# Reviewing antibody edits against a PemK/MazF family toxin

A tryptophan, its broad indole ring offered from a strand, was the most distinctive residue of this binding site. The target was a type II toxin-antitoxin system PemK/MazF family toxin from Mycobacteriales, and the binder was an antibody Fv. Every structure and binding effect described here was predicted by computation, not measured.

Target sequence: MSFLRGQIYWLDLGYGEKPWIVVSNNSRNRALGSALVARVTTSHKPPLPSIVELDSQDPVVGSVICDDIETIYLDDEPRFGGAVSLESLRRINEALRVALGLTT

Starting design: VH: QVQLVQSGAEVKETGESLNISCKVSGNNAIYFPISWVRQMPGNGLEWMGRINIGDSNTNYRPSFQGHVTISADKSTSTAYLQWRSLKASDTAMYYCARKDVVQVSDDILYEVFNIWGQGTMVTVSS VL: EIVMTQSPLTLPVTPGAPASISCRSSQSLLLEENINLLDWYLQKPGQSPQLLIYLASNRASGVPDRFSGSGSGTDFTLKISRVEAEDVGVYYCMQTLKGLDFGQGTRLEIK

In silico complex, binder last:
Amino acid sequence: MSFLRGQIYWLDLGYGEKPWIVVSNNSRNRALGSALVARVTTSHKPPLPSIVELDSQDPVVGSVICDDIETIYLDDEPRFGGAVSLESLRRINEALRVALGLTT
Amino acid sequence: QVQLVQSGAEVKETGESLNISCKVSGNNAIYFPISWVRQMPGNGLEWMGRINIGDSNTNYRPSFQGHVTISADKSTSTAYLQWRSLKASDTAMYYCARKDVVQVSDDILYEVFNIWGQGTMVTVSS
Amino acid sequence: EIVMTQSPLTLPVTPGAPASISCRSSQSLLLEENINLLDWYLQKPGQSPQLLIYLASNRASGVPDRFSGSGSGTDFTLKISRVEAEDVGVYYCMQTLKGLDFGQGTRLEIK
């Protein structure tokens, strides 16, 4: 079993059980038994190109903070909770490029 | 194996309240949203809204906002569709449904409505 | 809201004959190359809806290969190569690009 990009996992990292979106590539996730994840928050944030507001097609409510990256592990036993929509994942891809300073 | 089991058929009068339920079984049941879908007699399907049982966050189709209430009980893994005052036009079959994730390719995940409750017929006499 | 228009609304078919159902959307459902956000459902008499096709052309698990989906952008087609008695019911297309909107349904009947 391995993390797949676009999956949503619920895990308590010290602030209560919260949703996290897998953003790292599938081969890396499989090889390392872990994933890089972006935070989902319902807190108000300024409009930045690195922040993606989820819509009604997504299984969770809130904004994805693409510059707030954490690592989660299979041993943490996170709870699987669906996947972000294809449209939201496209916007997350663009937001990650901005957050990490990557050019085309 | 995820199953959605709905409450039984209801026969009501205009002005009465009603609460119908959708009990979800299976692993991680509270982490997937439950949608409600209406089918009026002789008509097609309409998505009404959805709730995440785990945190009670909801989204409504705008035409249903304020006309019904979608709620959940996390401890029983149950979603509810509620009316404060029924109208004759509320006569319909009501389904709950849940998405499941399919892997389309190595890099593509997609959610599809492939898990449906059996339906709850609601009849409202005027 | 995306308006989904199906044609025909009623489709009487002789057993063993092919059938074709059209679905048109008011906006393009193409997200990116070859990804069209359109699913097809069948509701058999007295039953809940069941998934047939997702992303325009992918058969769901357990769906016979006589069912196929095609199309892109705003125009989509569901085909049944040889209609069987068990295929009777109402067929719905549904868009998943923005919100969730079903077509009005196509009732397939055996004559």

Numbering runs sequentially along each chain. Antibody residues are marked heavy or light, and all others belong to the target.

At the start, heavy Tyr31 lay against that tryptophan, Trp10, while heavy Phe32 covered the strand from Phe80 to Gly82. CDR-H2 met the loop running from Ser56 to Val61, and CDR-H3 reached Ala83 and the helical Leu86. The light chain touched the same helix and Gln57. Each design was built on the current lead and compared with it.

## Heavy p.Gly54Phe / light p.Leu97Asp

This pair was expected to enhance affinity and became the current lead. In CDR-H2, heavy Gly54 had made no lasting contact, whereas phenylalanine rested against Trp10 and Glu17. In CDR-L3, light Asp97 gained a backbone hydrogen bond to Gln57, though its charge sat near the similarly negative Glu87. Covering the indole with an aromatic ring plausibly contributed, but neither edit was tried alone.

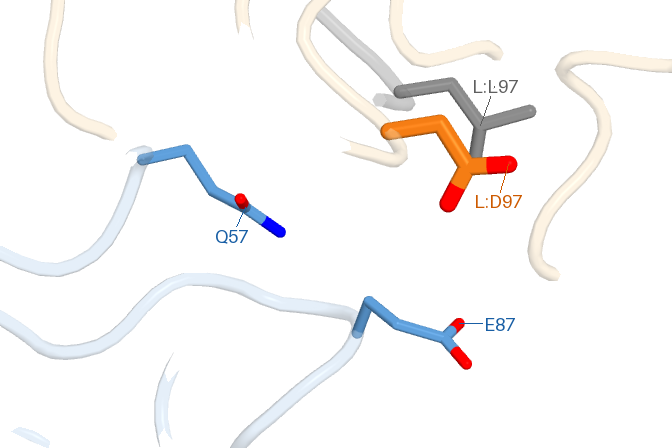
Light p.Leu97Asp beside Gln57 and Glu87, with the old side chain gray, the new one orange and target residues blue. Dashes in these pictures mark polar contacts in a single prediction; the text goes by what most predictions agree on, which may be fewer bonds.

## Light p.Lys98Gln / light p.Leu100Lys

No real change in affinity was predicted, and the current lead stood. Light position 98 only grazed Gln57 with either side chain, and light Lys100 brushed Ser56 and Gln57 where leucine had held no contact. These CDR-L3 positions seemed too peripheral for moving a positive charge between them to matter.

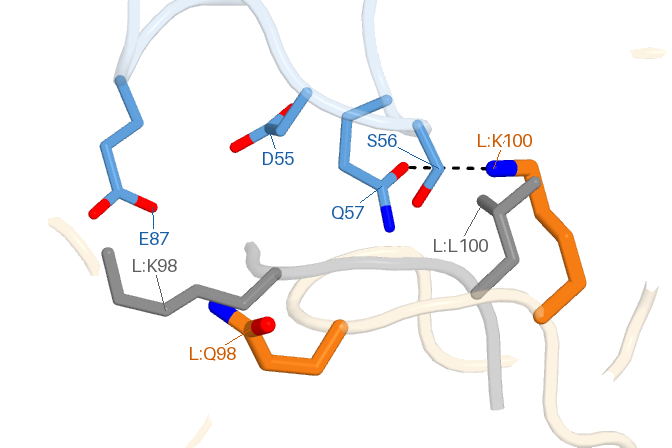
Light p.Lys98Gln / light p.Leu100Lys near Asp55, Ser56, Gln57 and Glu87.

## Heavy p.Asp106Ser / heavy p.Tyr110Gly

These CDR-H3 edits were expected to hurt binding and were dropped. Heavy Ser106 kept the aspartate's backbone hydrogen bond to Asn26, but heavy Gly110 gave up the tyrosine's contact with Leu86. The missing ring was the likelier cause, since glycine offers a hydrophobic neighbour no side chain and can also loosen a loop.

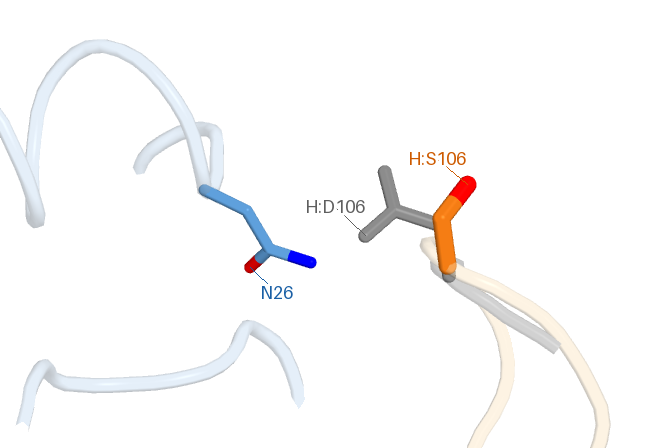
Heavy p.Asp106Ser next to Asn26.

## Heavy p.Asp106Val / light p.Thr96Ser

Predicted affinity held steady, so neither edit was kept. Heavy Val106 still bonded to Asn26 through the backbone, an interaction that needs no particular side chain. In CDR-L3, light Ser96 skimmed Gln57 much as threonine had.

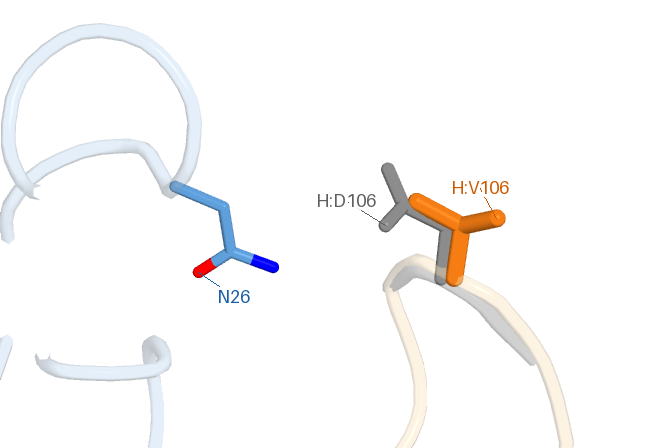
Heavy p.Asp106Val next to Asn26.

## Heavy p.Pro33Asp / heavy p.Val101Thr

This design was expected neither to help nor to hurt, leaving the current lead in place. Heavy Asp33 in CDR-H1 retained the contact with Pro59. In CDR-H3, the more polar heavy Thr101 only skirted Phe80, Gly82 and Ala83, where valine had sat snugly. New CDR-H2 contacts with Trp10, Pro59 and Val60 may have compensated.

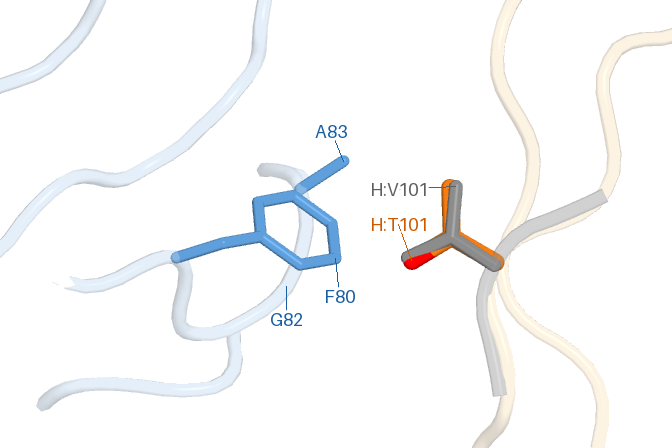
Heavy p.Val101Thr beside Phe80, Gly82 and Ala83.

## Heavy p.Asn28Leu / heavy p.Glu111Lys

A large reduction in affinity was expected, and the pair was discarded. Heavy Asn28 in CDR-H1 had lain against Arg79 and hydrogen-bonded to the Phe80 backbone. Heavy Glu111 in CDR-H3 had touched Pro59 and Ala83, bonding to the latter's backbone.

The variant could not be placed reliably on the target, so its contacts were unknown. Leucine's side chain cannot hydrogen-bond, and lysine replaces an acceptor with a positively charged donor, which made the charge reversal a plausible but unisolated cause.

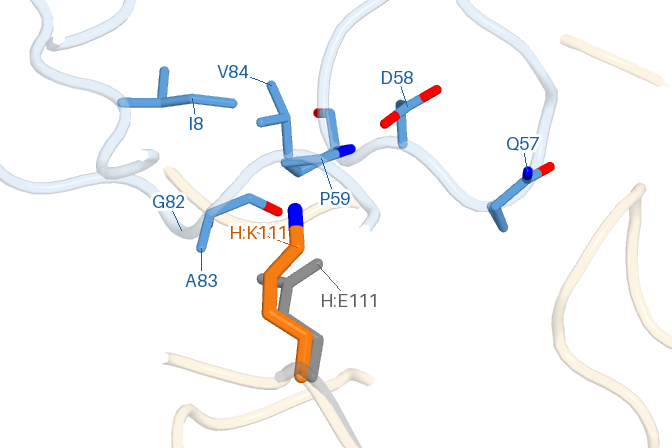
Heavy p.Glu111Lys laid onto the earlier design's pose, near Gln57, Asp58, Pro59, Gly82 and Ala83.

## Heavy p.Phe32Gly / light p.Asp97Asn

Affinity was expected to stay about the same, and the edits were set aside. Heavy Gly32 lost the ring's contact with Phe80, Gly81 and Gly82. Light Asn97 preserved the backbone bond to Gln57 while removing the negative charge near Glu87. Relieved repulsion may have offset lost packing, or both may have mattered little.

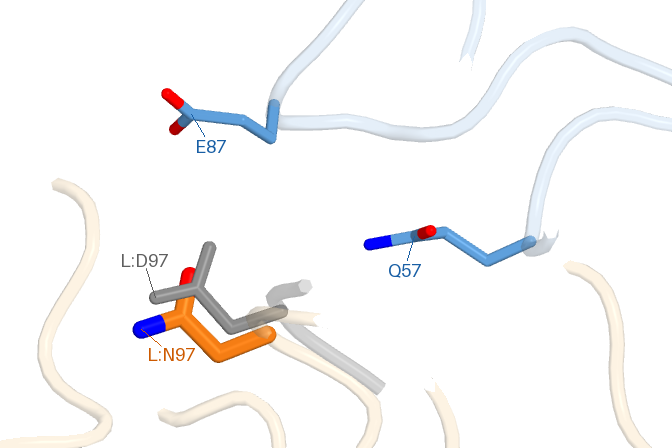
Light p.Asp97Asn beside Gln57 and Glu87.

## Heavy p.Asn28Gly / heavy p.Pro33Gly

Two glycines in CDR-H1 left predicted affinity essentially unchanged and were not adopted. Heavy Gly28 lost the bond to Phe80 and hardly reached Arg79, while heavy Gly33 kept only a faint touch on Pro59. Elsewhere, heavy Tyr31 and heavy Asp55 gained contacts with Trp10, and heavy Arg50 with Pro59. Heavy Asn28 thus looked dispensable, pointing suspicion for the preceding large loss toward heavy Lys111, although heavy Leu28 might have clashed.

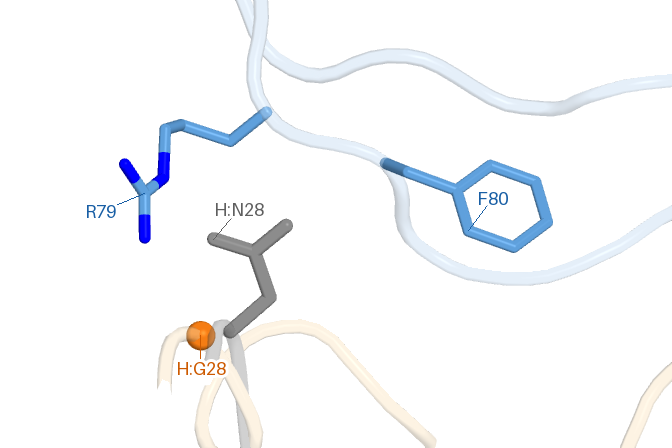
Heavy p.Asn28Gly near Arg79 and Phe80.

## Heavy p.Leu109Asp / heavy p.Tyr110His

This combination was expected to hurt binding severely and was abandoned. Heavy Asp109 traded the leucine's packing against Leu4 and Ala83 for a hydrogen bond to Gln7, and heavy His110 failed to hold Leu86. Heavy Val101 and heavy Glu111 also lost their packing against Ala83. Polar side chains probably suited this hydrophobic patch poorly, with one new bond unable to repay the cost of stripping water from a carboxylate.

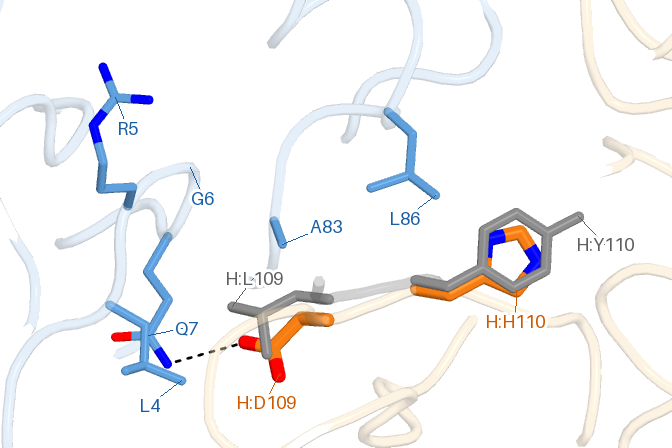
Heavy p.Leu109Asp / heavy p.Tyr110His among Leu4, Gln7, Ala83 and Leu86.

## Heavy p.Phe54Gln / light p.Thr96Ile

The expected effect on affinity was negligible, and the current lead remained. Heavy Gln54 still lay against Trp10 and replaced the ring's packing against Glu17 with a hydrogen bond. Light Ile96, like threonine, only brushed Gln57. Heavy position 54 apparently needed no aromatic ring if its side chain could reach the indole.

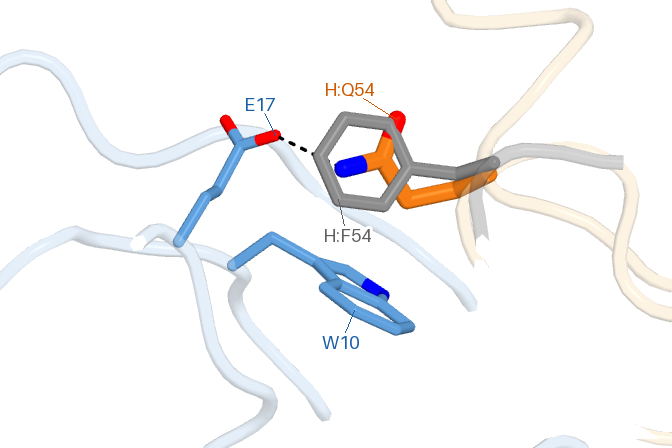
Heavy p.Phe54Gln beside Trp10 and Glu17.

## Heavy p.Asp55Ile / light p.Leu31Ile

The two isoleucines were expected to reduce affinity and went no further. Heavy Ile55 in CDR-H2 pressed against Trp10, which aspartate had only grazed. In CDR-L1, light Ile31 kept Leu86 but lost Glu87 and Arg90, although light Glu32 picked up the arginine. Hydrogen bonds from heavy Lys99 to the Gln57 backbone and heavy Glu111 to the Ala83 backbone also disappeared. Those indirect losses may have outweighed the added packing, but neither edit could be singled out.

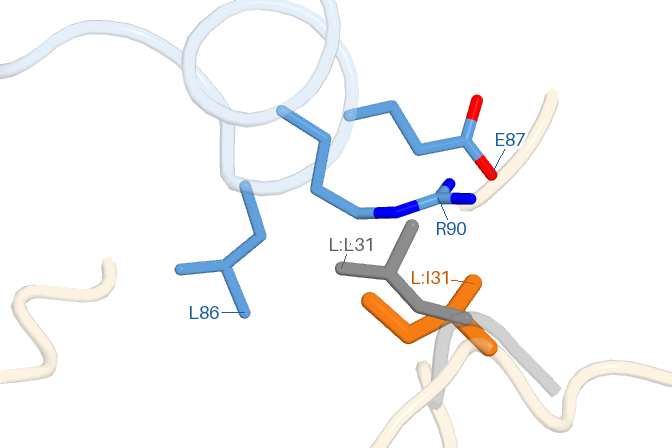
Light p.Leu31Ile beside Leu86, Glu87 and Arg90.

## Heavy p.Arg50Trp / heavy p.Asp106Asn

Binding was expected to be no stronger or weaker, so the current lead was retained. Heavy Arg50 in CDR-H2 had hydrogen-bonded to the backbone of Asp58, Pro59 and Val60. Tryptophan instead bonded to the Ser56 backbone and spread across Pro59, Val60 and Val61, seemingly an even trade of polar for nonpolar contact. Heavy Asn106 maintained the backbone bond to Asn26.

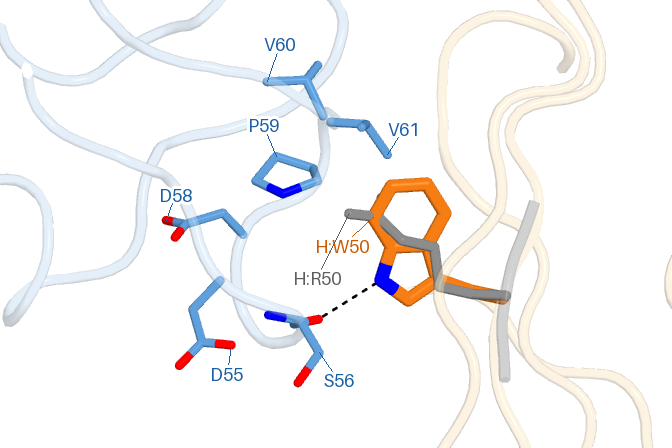
Heavy p.Arg50Trp along Ser56, Asp58, Pro59, Val60 and Val61.

## Heavy p.Pro33Ala / heavy p.Asn57Gly

These edits were expected to help binding, and the design became the current lead. Heavy Ala33 still met Pro59, while heavy Gly57 in CDR-H2 gave up most of the asparagine's contact with Val61. Heavy Asn52 gained a bond to the Pro59 backbone, and heavy Asp55 settled against Trp10. Smaller residues may have let the loops seat better, but both contacts had also appeared in designs with no predicted benefit, so they did not fully explain the gain.

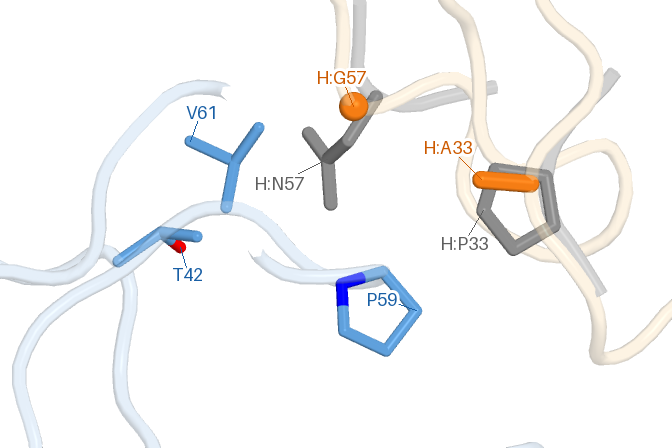
Heavy p.Pro33Ala / heavy p.Asn57Gly near Thr42, Pro59 and Val61.

## Heavy p.Asp106Gly / light p.Leu31Met

Expected affinity scarcely moved, and neither edit was carried forward. Heavy Gly106 lost the Asn26 bond, which therefore seemed inessential. Light Met31 held Leu86 but released Glu87 and Arg90, just as isoleucine had, suggesting that losing those contacts was not enough to explain the earlier decline.

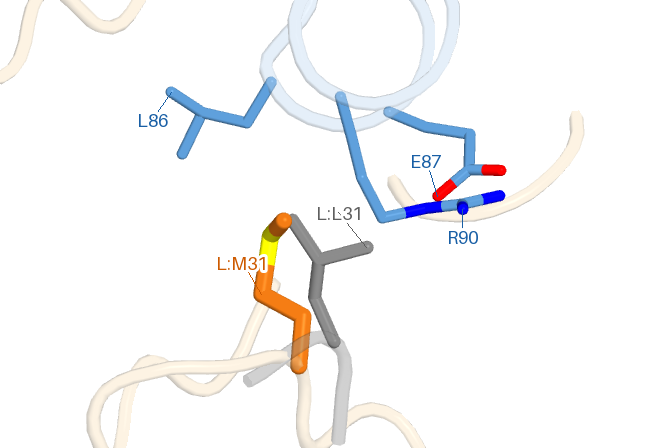
Light p.Leu31Met beside Leu86, Glu87 and Arg90.

## The final design

The best design overall carried heavy p.Pro33Ala / heavy p.Gly54Phe / heavy p.Asn57Gly / light p.Leu97Asp. It was expected to enhance affinity greatly over the start, and its interface was modelled with confidence.

Final design: VH: QVQLVQSGAEVKETGESLNISCKVSGNNAIYFAISWVRQMPGNGLEWMGRINIFDSGTNYRPSFQGHVTISADKSTSTAYLQWRSLKASDTAMYYCARKDVVQVSDDILYEVFNIWGQGTMVTVSS VL: EIVMTQSPLTLPVTPGAPASISCRSSQSLLLEENINLLDWYLQKPGQSPQLLIYLASNRASGVPDRFSGSGSGTDFTLKISRVEAEDVGVYYCMQTDKGLDFGQGTRLEIK

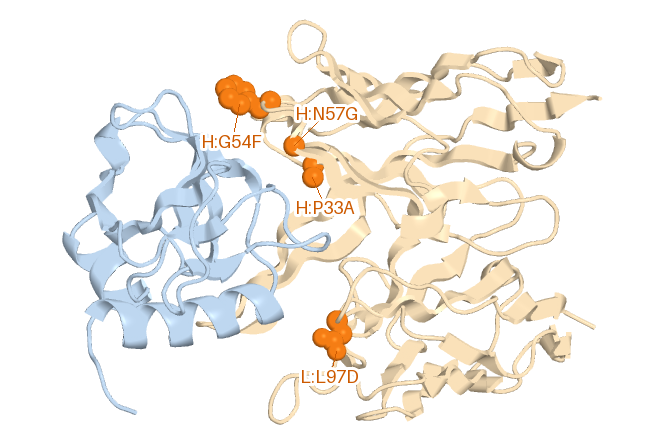
The whole final complex, with the target pale blue, the binder pale orange and side chains that differ from the start as orange spheres.

## What this target wants from a binder

The predictions favored hydrophobic CDR-H3 side chains over Leu4, Ala83 and Leu86, supplied by heavy Leu109 and heavy Tyr110, together with a hydrogen-bond acceptor for the Ala83 backbone at heavy position 111. At Trp10 and Glu17, they favored a side chain at heavy position 54 long enough to reach both, with phenylalanine and glutamine comparable. Along the Pro59 loop, they favored heavy Ala33 with heavy Gly57, and accepted arginine or tryptophan at heavy position 50.

Heavy positions 106 and light 96, 98 and 100 appeared permissive. The combinations to avoid were those that removed heavy Tyr110, especially with a charge at heavy position 109, reversed the charge of heavy Glu111, or paired isoleucines at heavy 55 and light 31. Because every edit came with a partner, these preferences remained inferences about the individual positions.